Substitutions in a nanobody directed against a BolA family protein

The starting design was a 121-residue nanobody (VHH) modelled against the strands and adjoining loops of its target, a BolA family transcriptional regulator from Gammaproteobacteria. All structures and outcomes described here were computed, and none rests on an experimental measurement.

Target sequence: MTKDQIRDLIQAGLPNAQVDVRGDDGQHFEAVVICPDFAGKMPIAQHRMVYATLGDKMGRDIHALQLTTRAAP

Starting design: QVQLVESGGGLVQAGGSLRLSCAASGFTLSTGIVAWYRQAPGKEREWVAAINSKNGSTRYADSVKGRFTISRDNAKNTVYLQMNSLKPEDTAVYYCNVERITPSLEVEEYWGQGTQVTVSA

This is the structural model for those sequences.
Amino acid sequence: MTKDQIRDLIQAGLPNAQVDVRGDDGQHFEAVVICPDFAGKMPIAQHRMVYATLGDKMGRDIHALQLTTRAAP
Amino acid sequence: QVQLVESGGGLVQAGGSLRLSCAASGFTLSTGIVAWYRQAPGKEREWVAAINSKNGSTRYADSVKGRFTISRDNAKNTVYLQMNSLKPEDTAVYYCNVERITPSLEVEEYWGQGTQVTVSA
């Protein structure tokens, strides 16, 4: 998968989020996700919400994804 | 140099309207989430409204839904808060806040200095 495909999947699943993804090698990706829906949630719950947008692709088509999440109003 | 400048505050009677502006310089608002907060005397700062500048999605606190509208003008690098049906309870200093992701995947946060809104009974 490409960084743009990953960004678009996250954005589609979290419409209120600001999402950016880096990963020019197509193997090691970094994503930053700022989303109001993260408010009041622990970091592990925030990360789960991001992983849910990627479904089966996480672990099959996406080998390494480093997440940074931040709540925003 | 990055700056956020709020304007449009003032004194208004209950039931009146004001439009606040948040103008950015030194960066582009269309790449971030812009939020309005307010702080009344003796109270903690509370969130009011937010807009995702990229896709135009908006969110509101329950206390302002149906009365306040957040909008953007990307050409002017400005976000607005239209406040209608104002109540004395809306009296506060209103702050603009921006969170954005930089090209290096860092999260930056900026605050303005605030604009006073006073709603008289």

Residues are numbered sequentially along each chain, without an antibody scheme. In CDR3, I101, L105 and V107 lay across the target's strands around V32 and I34, while E99 and E109 formed salt bridges with target R70. In CDR1, T31 and I33 met target Q18. In CDR2, N52 and N55 hydrogen-bonded to the target backbone at A17 and P15, and R59 rested against target P36. Framework residues Y37 and W47 contacted the target's terminal P73. Each trial was built on and compared with the best design so far, called the reference.

Trial 1. V107->I in CDR3 was predicted to be helpful. Valine had contacted target I34 and R70, and isoleucine kept both while also reaching target V32. Its extra carbon probably covered this hydrophobic strand surface more fully without giving up the branched shape. The variant became the reference.

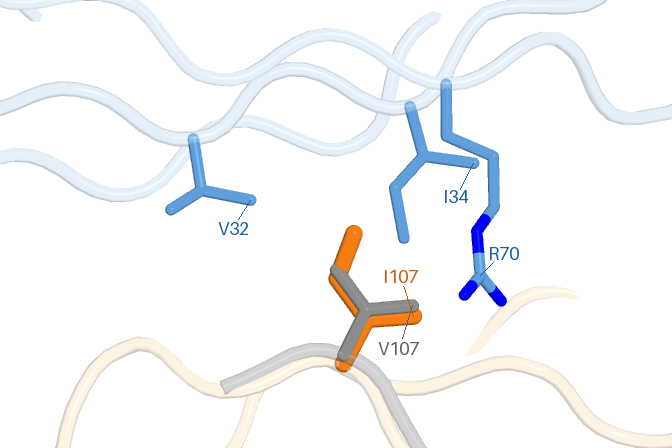
V107->I with target V32, I34 and R70, showing the old side chain in gray, the new one in orange and target residues in blue. In every panel, a dashed line is a polar contact in that particular model; a bond that most other predictions lack is treated as absent in the text.

Trial 2. I101->E, S104->D and L105->Q, all in CDR3, were together expected to reduce affinity greatly. I101 had covered target Q18, V19, D20, V32 and I34, L105 had lain against target R22, E30 and V32, and S104 had only grazed target R22. The variant could not be placed reliably on the target. Replacing two hydrophobic side chains while adding negative charge near acidic target residues was a plausible cause, although the individual effects were not separated.

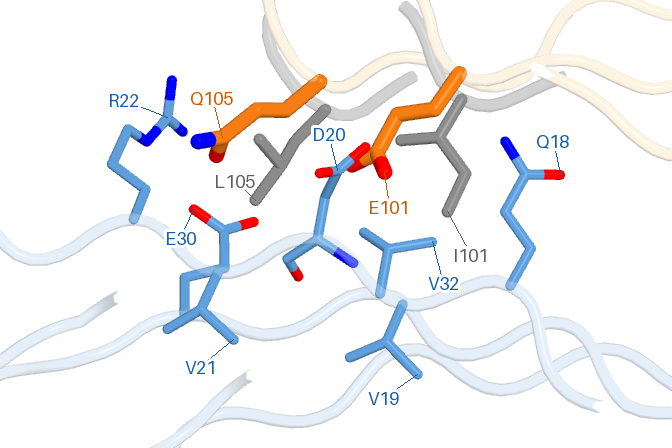
I101->E and L105->Q, overlaid on the earlier design's pose, with target Q18 to R22, E30 and V32.

Trial 3. R59->Y in CDR2, with S104->T and I107->Y in CDR3, was predicted to be very harmful. In the reference, R59 met target P36, S104 was peripheral, and I107 sat on target V32, I34 and R70. No dependable binding arrangement emerged for the variant. Either tyrosine may have been too bulky for its site, but there were no new contacts to examine.

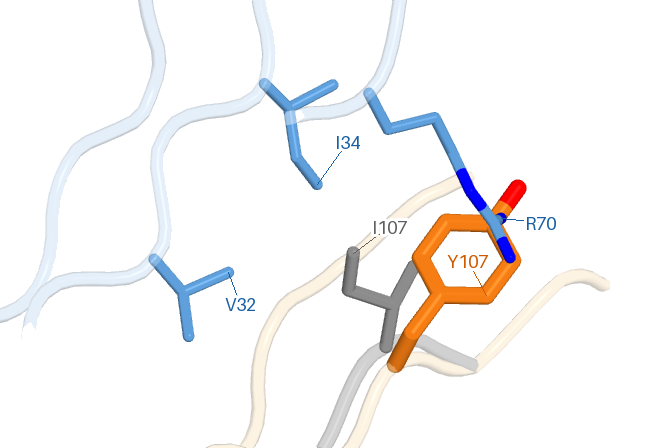
I107->Y, superimposed on the earlier design's pose, with target V32, I34 and R70.

Trial 4. K54->M in CDR2, with E99->Q and I107->Q in CDR3, was expected to reduce affinity sharply. The substitutions removed a possible repulsion between K54 and target R7, but also the E99 salt bridge to target R70 and the nonpolar side chain over target V32 and I34. The binder's placement became uncertain, and the loss could not be assigned to one substitution.

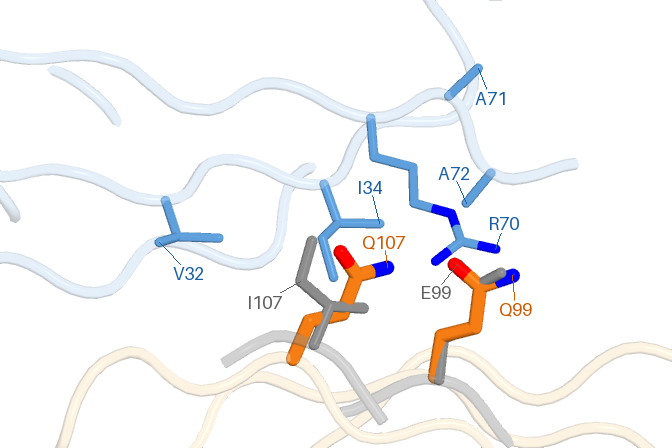
E99->Q and I107->Q with target V32, I34, R70, A71 and A72.

Trial 5. I33->W in CDR1 was expected to enhance affinity greatly. Isoleucine had touched target Q18, I34 and A72. Tryptophan instead spanned target N16, P36 and P73, hydrogen-bonded to the backbone of that asparagine, and bonded through its own backbone to target Q18. Binder A35 gained contact with target P73 as Y37 and W47 lost it, E99 settled against target R70, and N52 lost its bond to target A17. The large indole, which offers both a flat surface and a hydrogen-bond donor, apparently outweighed these losses. W33 was carried forward.

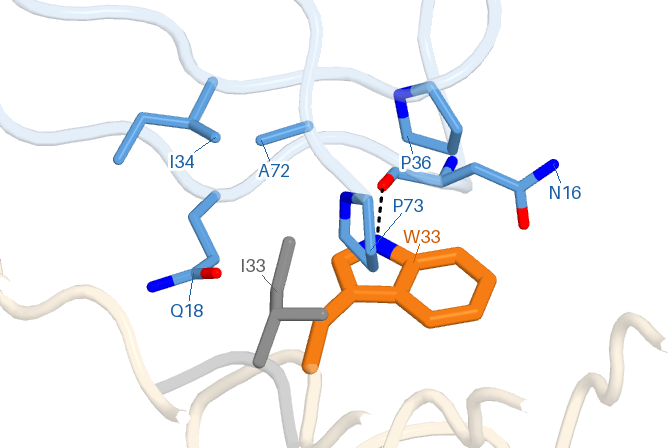
I33->W with target N16, Q18, I34, P36, A72 and P73.

Trial 6. A35->V in CDR1 and S57->G in CDR2 were predicted to be strongly harmful as a pair. Valine still met target P73, whereas glycine gave up the faint contact of serine with target N16. Binder W33 and A50 lost target P73, W47 regained it, and I101 lost target V19. Valine may have displaced the target's terminus, or glycine may have loosened CDR2.

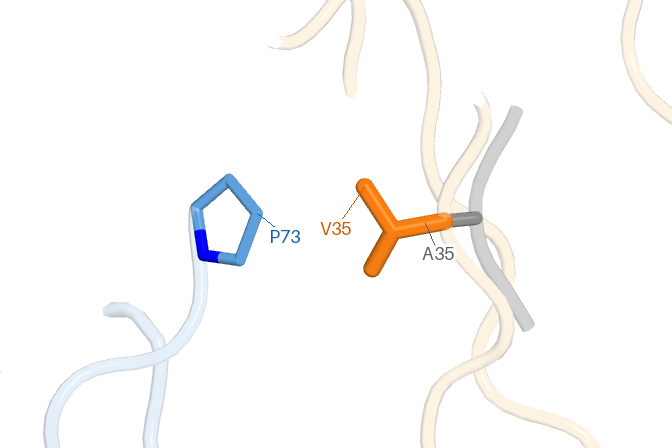
A35->V beside target P73.

Trial 7. R59->Y alone was expected to reduce affinity severely. Arginine had lain against target P36 and, in this reference, also hydrogen-bonded to the backbone of target P73. With tyrosine, the complex could not be modelled with confidence. A rigid, neutral ring probably could not replace a long, flexible, positive side chain at the target's C terminus. The same substitution may therefore have contributed to the result of trial 3.

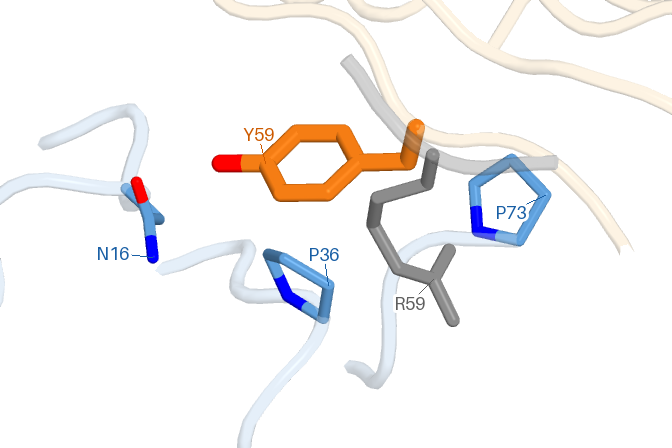
R59->Y with target N16, P36 and P73.

Trial 8. P103->T in CDR3 was predicted to be harmful. Both residues made only marginal contact with target R22, so the contacts did not explain the difference. An effect on the shape of the loop was possible.

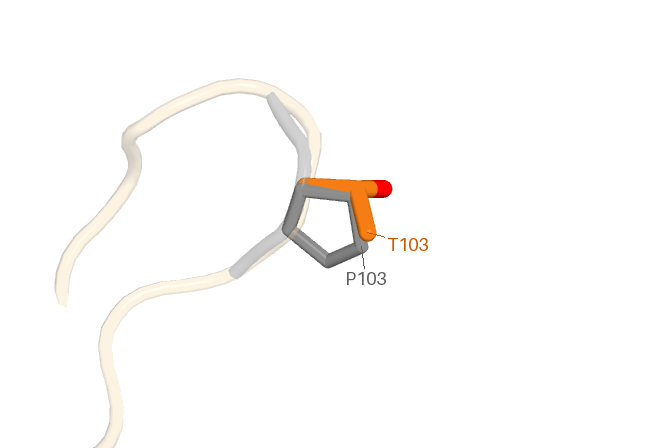
P103->T, with no target residue near enough to be drawn.

Trial 9. E99->Q and P103->R in CDR3 were together expected to enhance affinity. Glutamine replaced the salt bridge and packing against target R70 with a hydrogen bond, and kept its backbone bond to target Q18. Arginine, like proline, only brushed target R22. The salt bridge thus appeared dispensable in this setting, but the contacts did not account for the gain, and neither substitution could be credited alone. Both entered the reference.

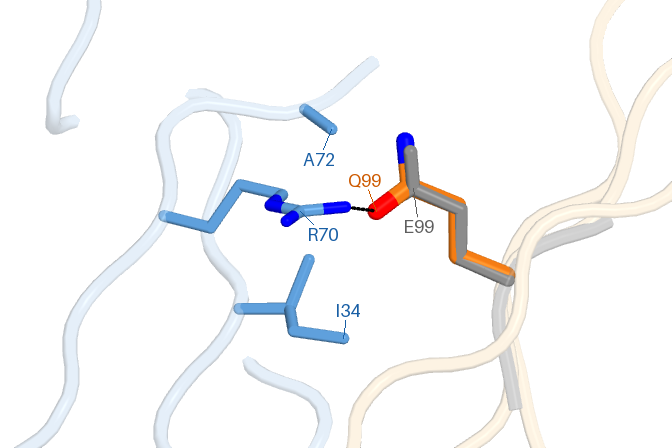
E99->Q with target I34, R70 and A72.

Trial 10. S57->Y in CDR2 with L105->F in CDR3 was predicted to be very harmful. Tyrosine turned a slight contact with target N16 into packing and a hydrogen bond. Phenylalanine kept the leucine contacts with target D20, R22, E30 and V32 and added target V21. However, binder W33 left target N16 for target I34, and the backbone bond to target Q18 passed from Q99 to G32. Tyrosine may have competed with W33 for the same target loop.

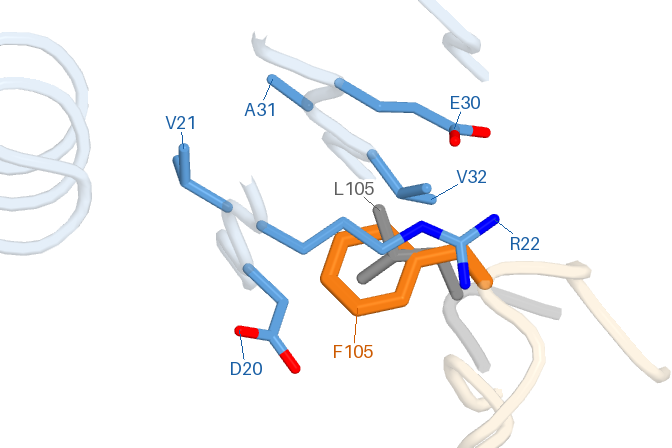
L105->F with target D20, V21, R22, E30, A31 and V32.

Trial 11. L105->F alone was expected to reduce affinity. The ring again added target V21 to the contacts made by leucine, but I101 lost target V19, Q99 lost its bond to target Q18, and target P73 passed from binder W33 to W47. In this reference, accommodating the larger residue seemed to cost more elsewhere than it gained locally.

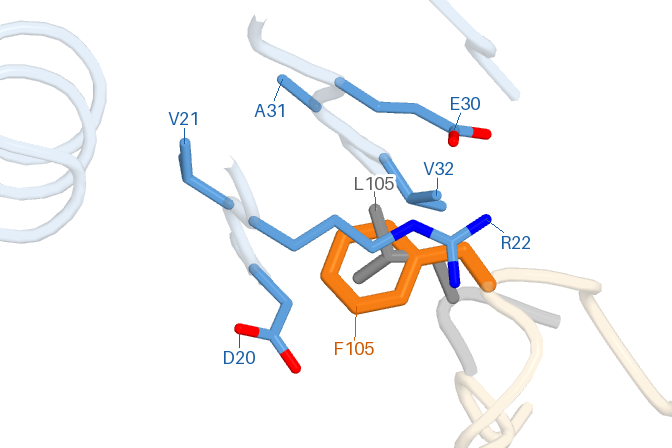
L105->F beside target D20 to R22 and E30 to V32.

Trial 12. The combination of K54->G, S57->Y and L105->F was predicted to be highly harmful. Position 54 stayed peripheral, skimming target Q18 instead of Q11, while Y57 lay against target N16 and F105 reached target V21. Binder W33 gained contacts with target I34 and A72, but Q99 lost its hydrogen bonds to target Q18 and R70. Those losses may have outweighed the added packing.

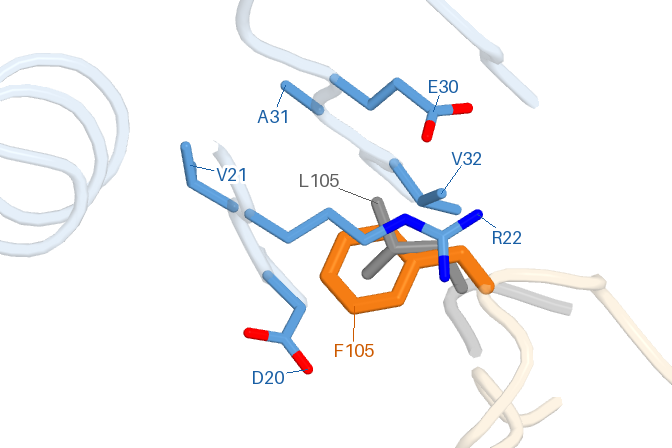
L105->F with the target segments D20 to R22 and E30 to V32.

Trial 13. S57->Y alone was expected to reduce affinity greatly. Tyrosine pressed against target N16, which serine had scarcely reached. Meanwhile, W33 gained target A72 but ceded target P73 to Y37 and W47, Q99 lost its bond to target R70, and I101 lost target V19. Bulk at this edge probably shifted the whole binder, which could also explain much of trials 10 and 12.

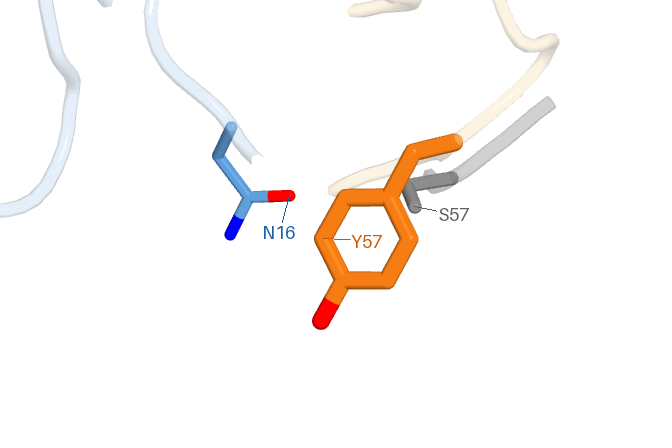
S57->Y beside target N16.

Trial 14. W33->I, a return to the starting residue, was predicted to be strongly harmful. Isoleucine contacted target Q18, I34 and A72, giving up the reach of tryptophan to target N16, P36 and P73. Binder W47 picked up target P73, and G32 replaced Q99 in bonding to target Q18. The result mirrored trial 5 and suggested that the indole remained valuable in these surroundings.

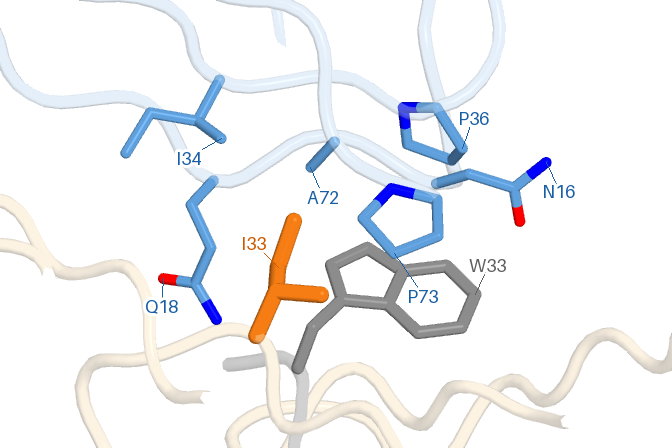
W33->I with target N16, Q18, I34, P36, A72 and P73.

Trial 15. L105->D was expected to reduce affinity by a large margin. Aspartate retained contact with target R22 and V32 and formed a salt bridge with that arginine, but it lay close to target D20 and E30, against which leucine had packed. Repulsion from these acids, together with the smaller nonpolar surface, probably outweighed the new ion pair.

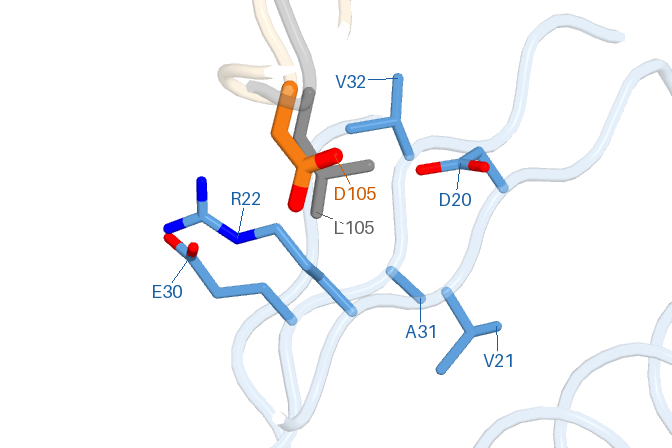
L105->D with target D20, V21, R22, E30, A31 and V32.

Trial 16. T31->P, N52->G and T102->I, one in each CDR, were predicted to be very harmful together. The original residues made only glancing contacts in the reference: T31 with target Q18, N52 with target P15 and N16, and T102 with target D20. The variant had no reliable orientation on the target, which such light contacts did not explain. Proline restricts the backbone and glycine frees it, so the loops may have changed shape.

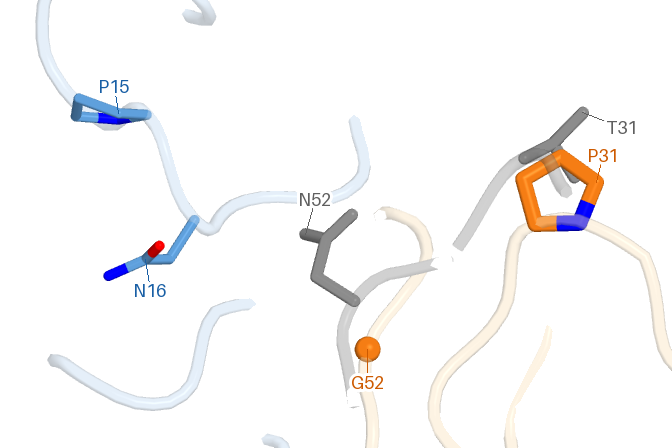
T31->P and N52->G with target P15 and N16.

Trial 17. I107->Q alone was expected to reduce affinity sharply. Glutamine still lay on target V32 and I34 and exchanged packing against target R70 for a hydrogen bond, while L105 gained target V21. The likely cost was burial of a polar amide against hydrophobic residues, consistent with the predicted advantage of isoleucine over valine.

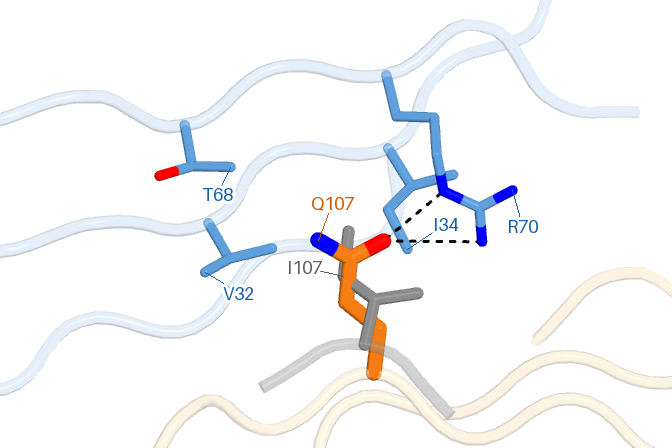
I107->Q with target V32, I34, T68 and R70.

Trial 18. W33->I, S53->G and L105->F were together predicted to be helpful. Isoleucine gave up target N16 and P73 and lay against target Q18, I34, P36 and A72, while phenylalanine added target V21. In CDR2, G53 lightly touched target Q18, whereas serine had made no consistent contact. The backbones of S30 and G32 bonded to target Q18 in place of Q99, and W47 replaced A35 at target P73. Because the other two substitutions were each predicted to be harmful alone in the same reference, the gain depended on the combination. Glycine may have allowed a closer fit around target Q18, but it was not tested separately. All three were retained.

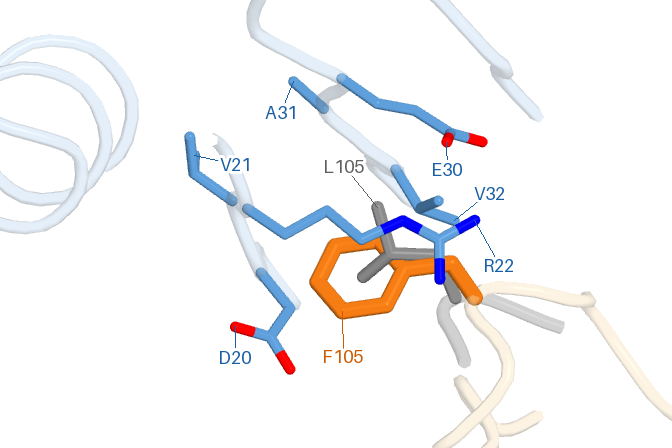
L105->F shown with target D20, V21, R22, E30, A31 and V32.

The best design overall was that of trial 18, which was expected to bind far more strongly than the start and had a confidently modelled interface. It carried S53->G, E99->Q, P103->R, L105->F and V107->I, with position 33 back at isoleucine.

Final design: QVQLVESGGGLVQAGGSLRLSCAASGFTLSTGIVAWYRQAPGKEREWVAAINGKNGSTRYADSVKGRFTISRDNAKNTVYLQMNSLKPEDTAVYYCNVQRITRSFEIEEYWGQGTQVTVSA

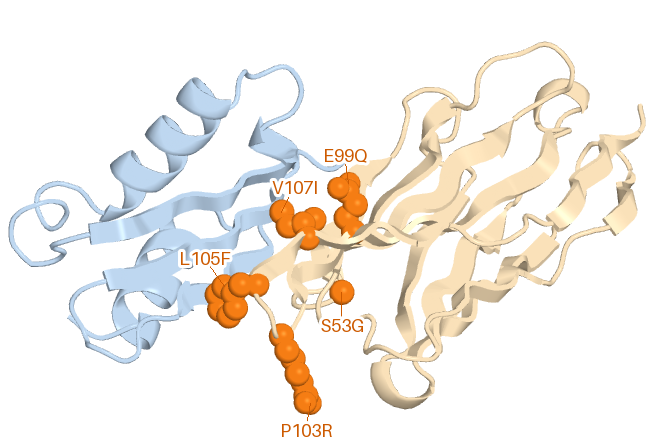
The whole final complex, with the target in pale blue, the binder in pale orange and side chains that differ from the start as orange spheres.

For this target, the predictions favored a hydrophobic CDR3 face over the strands around target V32 and I34. This meant isoleucine at binder position 107, isoleucine at 101 (varied only in a group), and leucine or phenylalanine at 105. Positions 33 and 105 were best chosen in context: tryptophan and leucine were preferred alongside S53, whereas isoleucine and phenylalanine succeeded together with G53.

Around that core, the favored design used polar contacts. The CDR1 backbone and N52 bonded to target Q18, N52 and N55 held the target backbone from P15 to A17, and R59 linked target P36 and P73. Neutral Q99, introduced with R103, bonded to the backbone of target A71 in the final model.

The predictions disfavored aspartate at binder position 105, glutamine at 107, tyrosine at 57 or 59, and threonine at 103. A new salt bridge, hydrogen bond or aromatic contact was often insufficient when it put polarity on the hydrophobic patch or came with lost contacts elsewhere.